Client: The target is ribonuclease Z from Lutibacter sp.: MKITKTDNYLLIKPNGGSITEFVEKLIKEEKLIKENNLILDISEKFNTDFLNLNVFLPLNKQHKQNGTSFVIIFNNAFEEDLLDELDIVPTLTEAIDIIEMDNISRDLGF

The starting nanobody, numbered sequentially along its chain, is: QVQLVETGGGLVQPGGSLRLSCTASGFTLGLYLVTWYRQAPGKQRELVAVITSSGRRKNYTDSVRGRFTISRDNTKNMVYLQMNSLKPEDTAVYYCNVPRLGSWGQGTQVTVSS

Predicted structure:
């Protein structure tokens, strides 16, 4: 997987394999991932139905407990209401907005 | 020059409604996440609502959830706060803000009183 670091988040893209293999690699890198806001860009690598996105729910829960953001970029994010627990957005711009929204909420007890 | 101007404040009775507007000039508001804050006399400024640049995602502080609605019209370079079922504790100066620019308006007074 390809990891791009910024001051505010890690942008992570899969570089091959299945969605399950991608999740396993994310879990293996737990120490790096757990402490950072994450944007996962899966829009180009996986043409999965919404049931396969359920594999991200444990990581999402871990991030909510740690006070970090977990956002998924997926081209068909207009189906996001089927996975209410996940922040699924269609573009990087929207993903960055979600990080900013969460940071504002955390800074002010919101 | 970057400016934000809030309008729509006023005096209203409990249970009433107001619609606040935030107008941007000198920049494209649609590129940015926008917040509404309020500050009551003698209190710290508190976050009220937030809206993403596209308007697709919104969030609210618990005390206004279900009563206030943030919205935007990027073609008009504006953001709104619809305030329904107003209560005396909503009395404050309301400000819009673009956090990434550090830009604030001068505020609009909302007073909820019998």
């Amino acid at each position: 997987m390809k990891i791009t670091k910024t001051d505010n988040y890690l942008l992570i893209k899969p570089n091959g394999g299945s969605i399950t293999e991608f999740v396993e690699k994310l879990i293996k890198e737990e120490k790096l991932i757990k402490e950072n806001n994450l944007i996962l860009d899966i829009s180009e690598k996986f043409n999965t139905d919404f049931l396969n996105l359920n594999v991200f729910l444990p990581l999402n829960k871990q991030h909510k407990q740690n006070g970090t953001s977990f956002v998924i970029i997926f081209n068909n994010a207009f189906e996001e209401d089927l996975l209410d627990e996940l922040d699924i957005v269609p573009t990087l711009t929207e993903a960055i907005d979600i990080i900013e929204m969460d940071n504002i909420s955390r800074d002010l007890g919101f | 020059q970057v400016q934000l101007v809030e309008t729509g404040g006023g005096l209203v009775q409990p249970g009433g409604s107001l619609r606040l507007s935030c107008t941007a000039s000198g920049f494209t508001l649609g590129l940015y996440l926008v917040t509404w804050y309020r500050q009551a006399p003698g209190k710290q400024r508190e976050l009220v609502a937030v809206i993403t640049s596209s308007g697709r995602r919104k969030n609210y502080t618990d005390s206004v959830r279900g009563r206030f609605t943030i919205s935007r019209d990027n073609t008009k370079n504006m953001v709104y706060l619809q305030m329904n079922s107003l209560k005396p504790e909503d009395t404050a100066v309301y400000y819009c803000n673009v956090p990434r620019l550090g830009s604030w308006g001068q505020g609009t007074q909302v007073t909820v009183s019998s």

Consultant: All structures and binding effects discussed here are computed predictions, not measurements.

Client: The first variant combines R56M and R57W in the binder's CDR2. R56 contacts the target's A77 backbone and forms a salt bridge with E80, while R57 pairs with D87 and rests against I98 and M101. What happens?

Consultant: Predicted binding is reduced, so the starting design remains the current lead. W57 lies against target V89, E94, I98 and M101, but M56 only grazes E94. Both salt bridges disappear, a plausible cost on this acidic surface, though neither substitution can be blamed individually.

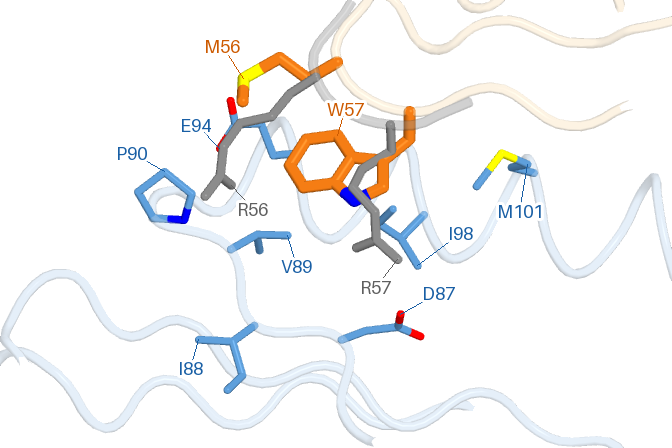
R56M and R57W near target D87, E94, I98 and M101, with old side chains gray, new ones orange and target residues blue. In every panel, a dashed line is a polar contact in that particular model; the text counts only contacts that most of the models share.

Client: What about L31T with S54L? L31, in CDR1, has no steady contact, and S54, in CDR2, hydrogen-bonds to target E94.

Consultant: Predicted binding is unchanged, and neither is kept. T31 brushes target T93, and L54 rests against E94. The serine's hydrogen bond seems replaceable.

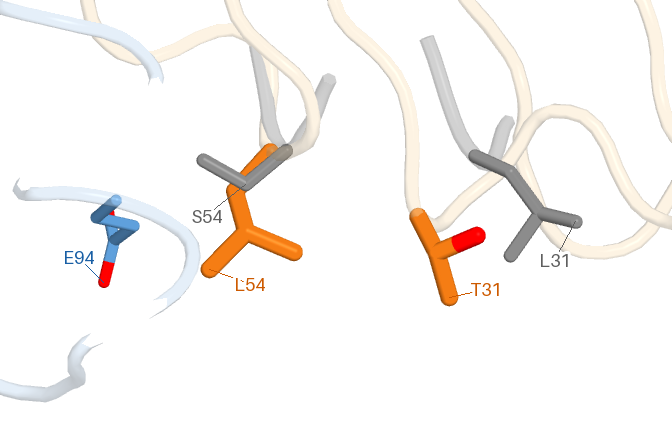
L31T and S54L, with target E94.

Client: V50 in CDR2 touches target M101. How does V50M fare?

Consultant: The modelled interface improves, making this the current lead. M50 reaches both M101 and I104, so the longer, flexible side chain probably covers this hydrophobic stretch of target helix more fully.

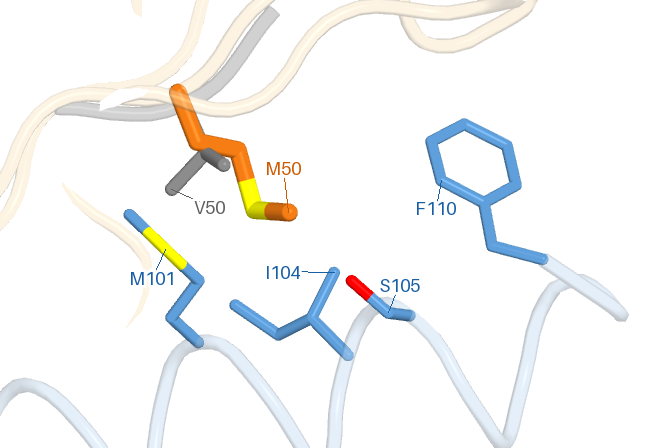
V50M beside target M101 and I104.

Client: And T52K? That CDR2 threonine sits against target D97 and M101.

Consultant: It ranks far lower, with no reliable binding pose predicted. There are no new contacts to interpret, but lysine may be too long for this site, however attractive the nearby acids.

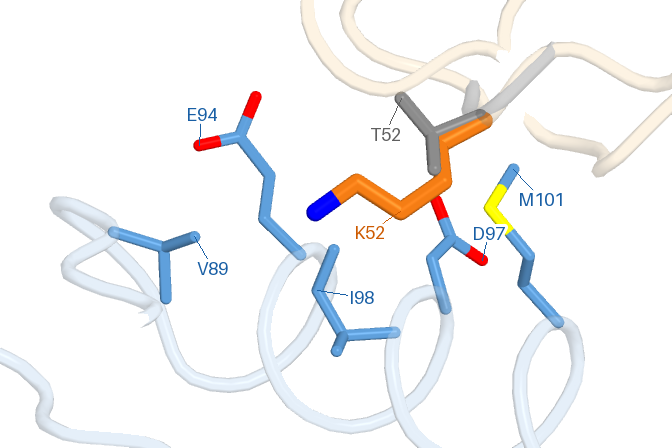
T52K laid onto the earlier design's pose, near target E94, D97, I98 and M101.

Client: Its neighbour S53 hydrogen-bonds to target D97 through both backbone and side chain. What does S53Y do?

Consultant: It is expected to reduce affinity. Y53 keeps the backbone bond and leans on target T93 and E94, but that apparently cannot replace the small hydroxyl's bond to D97.

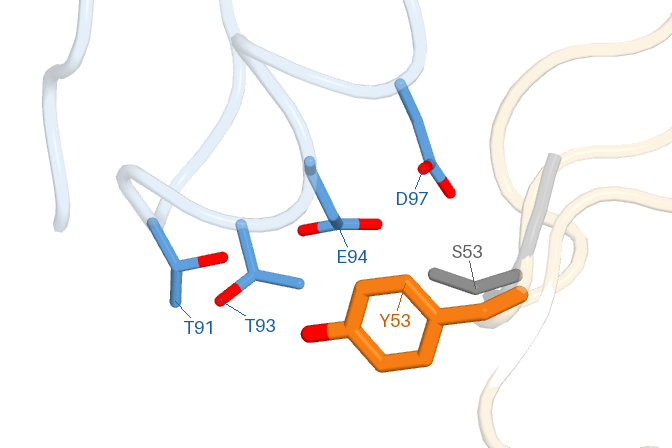
S53Y near target T93, E94 and D97.

Client: N59 in CDR2 touches target M101 and hydrogen-bonds to S105. What about N59Y?

Consultant: The ranking holds steady, so the current lead stays. Y59 lies against both residues without the hydrogen bond, perhaps an even trade.

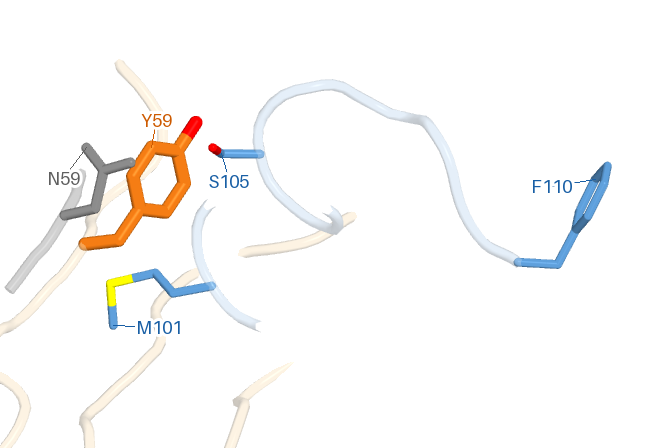
N59Y with target M101, S105 and F110.

Client: Now S54N with R56Q. In the current lead, S54 hydrogen-bonds to target E94, while R56 touches P90 and forms a salt bridge with E94.

Consultant: Predicted binding is essentially unchanged, and the pair is set aside. N54 preserves the hydrogen bond, while Q56 only skims E94. A positive charge at 56 therefore looks dispensable.

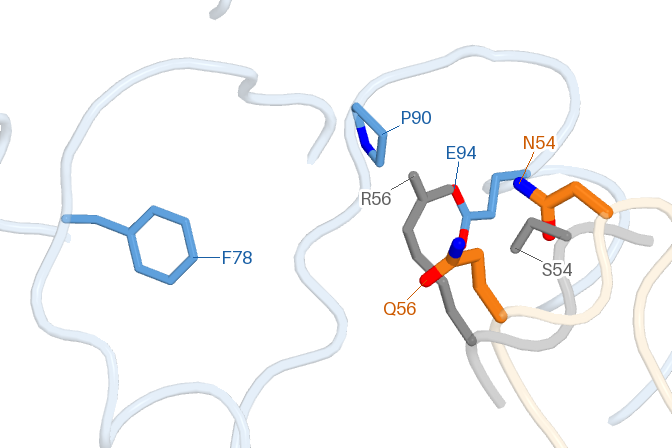
S54N and R56Q near target P90 and E94.

Client: How about T52F with R56I? T52 rests on target D97 and M101, and R56 on P90 and E94.

Consultant: The variant ranks much lower and has no dependable modelled pose. Crowding at 52 would fit the lysine result, but R56I may contribute too.

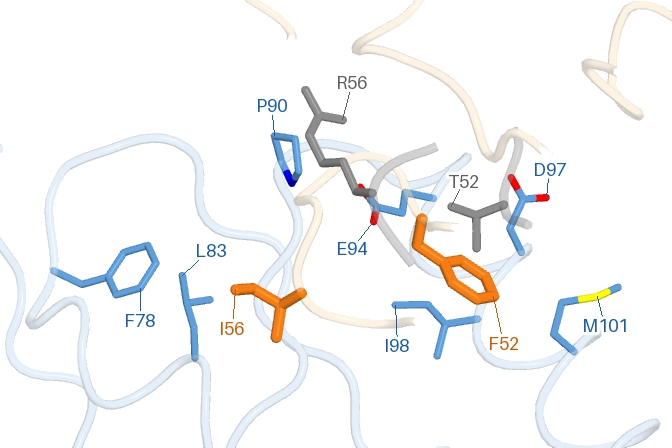
T52F and R56I with target P90, E94, D97 and M101.

Client: The binder's G102, in CDR3, makes no steady contact. Does G102N matter?

Consultant: Predicted binding stays level, so glycine remains. Asparagine also finds no lasting partner, suggesting this position lies outside the interface.

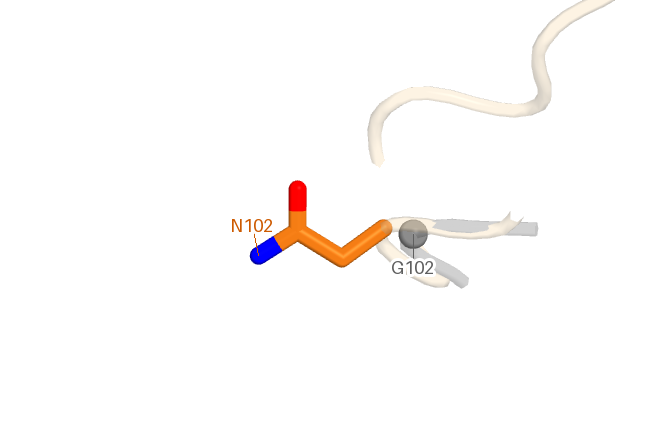
G102N, with no target residue close enough to draw.

Client: Next come L33Y and N59D together. L33, in CDR1, touches target E100 and M101, and N59 contacts M101 and S105.

Consultant: The pair is expected to enhance affinity and becomes the current lead. Y33 spreads across target D97, E100, M101 and I104 and hydrogen-bonds to E100. D59 gives up the asparagine's contacts and sits near the target's like-charged D102, while binder S53 loses its backbone bond to D97. The tyrosine looks the likelier source of the gain, but this variant cannot separate the two.

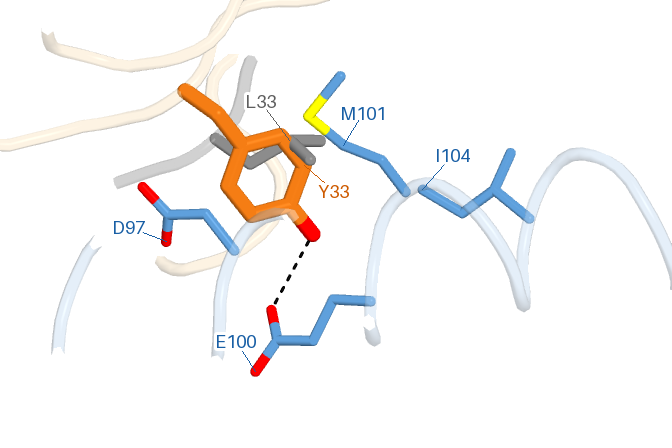
L33Y against target D97, E100, M101 and I104.

Client: What if Y33M replaces that tyrosine, with its broad contact and bond to target E100?

Consultant: The modelled interface deteriorates. M33 touches only E100 and M101, without the hydrogen bond. This supports the idea that a ring tipped with a hydroxyl suits this partly hydrophobic, partly acidic patch.

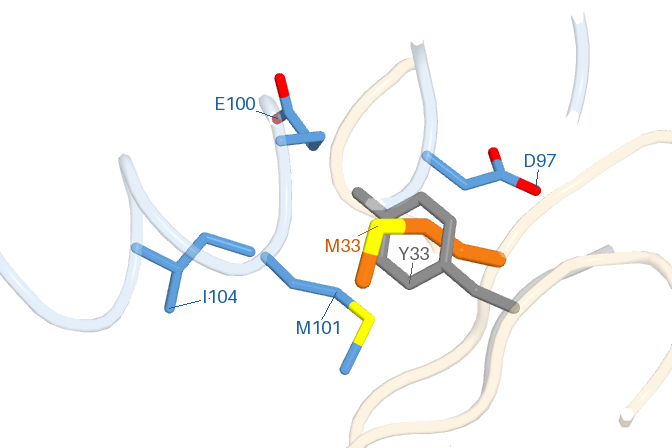
Y33M with target D97, E100, M101 and I104.

Client: T52 now hydrogen-bonds to target E94 and touches M101. How does T52Y compare?

Consultant: It ranks lower. Y52 contacts target V89, E94, I98 and M101, but the bonds to E94 from binder positions 52 and 54 vanish, as does R56's bond to the target's I88 backbone. A large residue here probably displaces the surrounding loop.

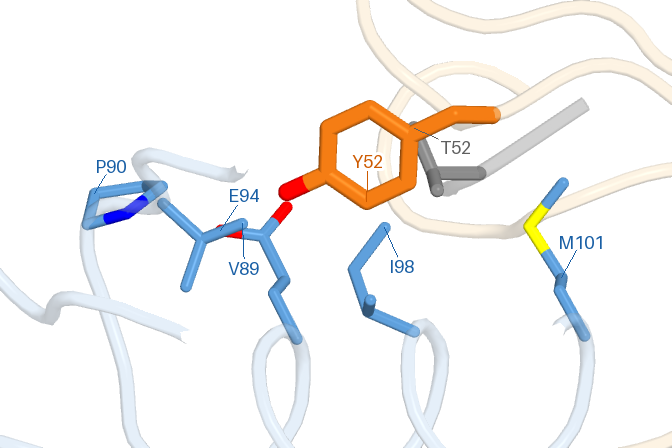
T52Y among target V89, E94, I98 and M101.

Client: R100 in the binder's CDR3 forms salt bridges with target D97 and E100. What about R100Y?

Consultant: Predicted binding is reduced. Y100 makes no steady contact, so the site likely needs a positive charge that can reach those acids.

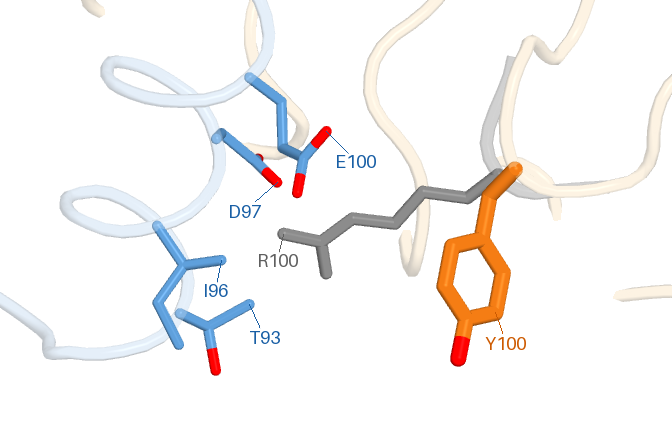
R100Y near target D97 and E100.

Client: M50 lies against target M101 and I104. What does reverting it with M50V do?

Consultant: The modelled interface deteriorates. Valine keeps M101 but loses I104, mirroring the earlier result and again suggesting that methionine's reach matters.

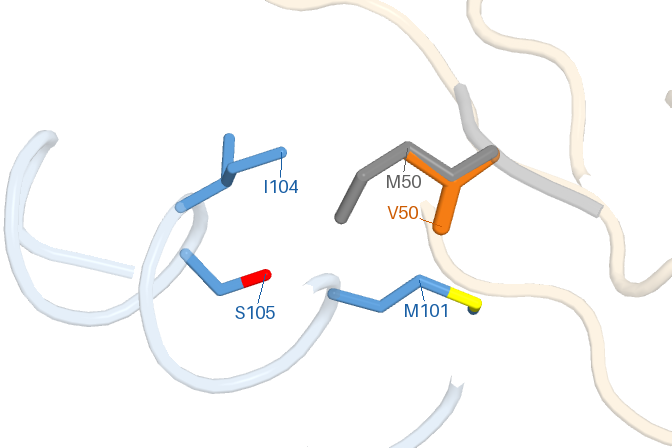
M50V beside target M101 and I104.

Client: S54 currently hydrogen-bonds to target E94 through backbone and side chain. And S54G?

Consultant: Predicted binding is greatly improved, and this becomes the current lead. G54 itself hardly meets E94, but its binder neighbours engage: T52 regains target D97, S53 recovers its backbone bond to D97, and G55's backbone bonds to E94. Glycine may permit a turn that seats the loop better, a freedom the earlier leucine and asparagine would not offer.

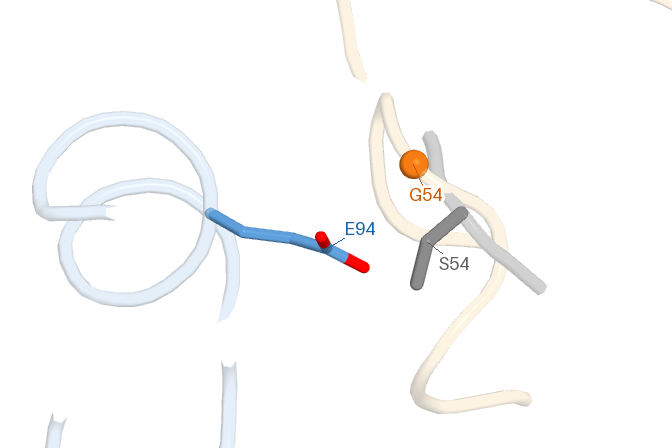
S54G near target E94.

Client: With S53 again bonded to target D97 by backbone and side chain, how does S53Q fare?

Consultant: It is expected to reduce affinity. Q53 rests on target E94 and loses both bonds, and binder T52 loses its hold on E94 and D97. As with tyrosine, a longer side chain seems unable to reproduce serine's close fit.

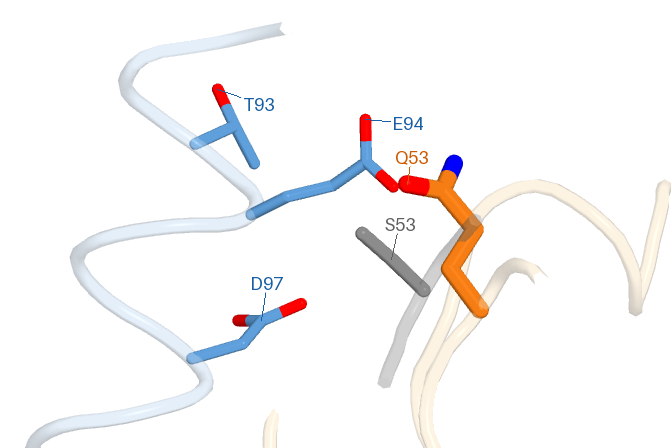
S53Q with target T93, E94 and D97.

Client: R56 now touches target V89 and P90, and its backbone bonds to E94. What about R56H?

Consultant: Predicted binding is about the same, so arginine stays. H56 keeps P90 and the backbone bond, and adds a side-chain bond to E94. The position appears to tolerate different polar residues.

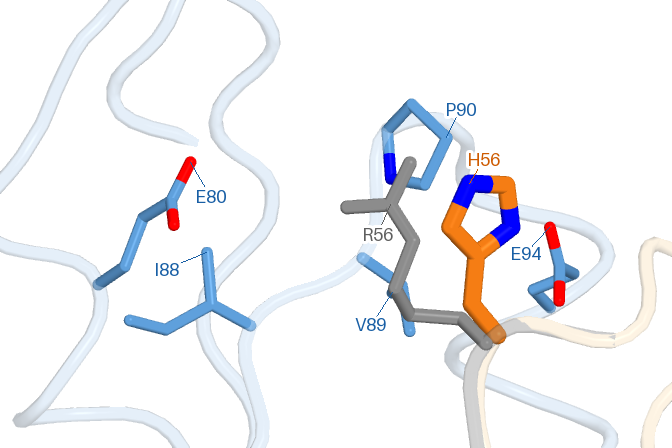
R56H near target V89, P90 and E94.

Client: Binder L31 only grazes target T93. What does L31F do?

Consultant: The ranking is unchanged, and leucine stays. F31 also just brushes T93, probably too far out for its ring to help.

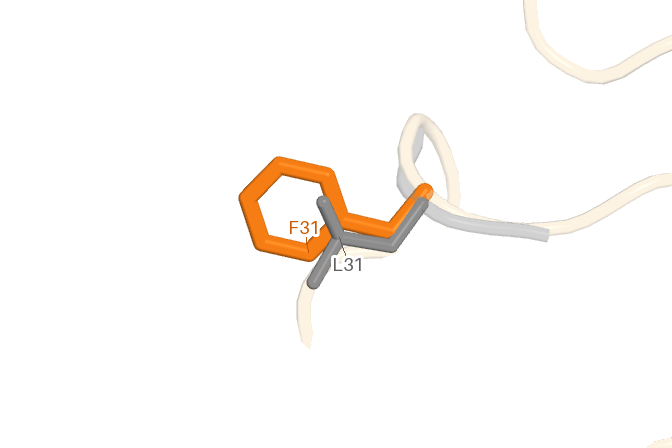
L31F, with no target residue near enough to show.

Client: Which design is best overall?

Consultant: The one carrying L33Y, V50M, S54G and N59D. It ranks far above the start, with a confidently predicted interface: QVQLVETGGGLVQPGGSLRLSCTASGFTLGLYYVTWYRQAPGKQRELVAMITSGGRRKDYTDSVRGRFTISRDNTKNMVYLQMNSLKPEDTAVYYCNVPRLGSWGQGTQVTVSS

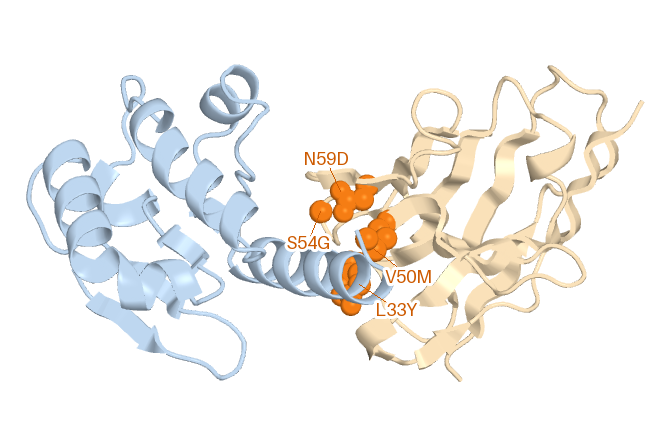
The final complex, with the target pale blue, the binder pale orange and side chains that differ from the start as orange spheres.

Client: What does this target want from a binder?

Consultant: The predictions favor covering the helix's hydrophobic M101 and I104 while supplying partners for its acidic E94, D97 and E100. On the binder, that means tyrosine at 33 for broad contact and a hydrogen bond, methionine at 50 for reach, and arginine at 100 for salt bridges. In CDR2, they favor small hydroxyl-bearing residues, T52 and S53, followed by glycine at 54, which seems to let the loop bond closely to E94 and D97.

Binder R57 pairs with target D87 and D102, and framework L47 touches target L108, though neither is tested alone. Binder positions 31, 56 and 102 look more tolerant, and D59 has no demonstrated benefit of its own. The predictions argue against long or bulky residues at 52 and 53, shortening 50, losing the tyrosine at 33 or the charge at 100, and making 56 and 57 hydrophobic together.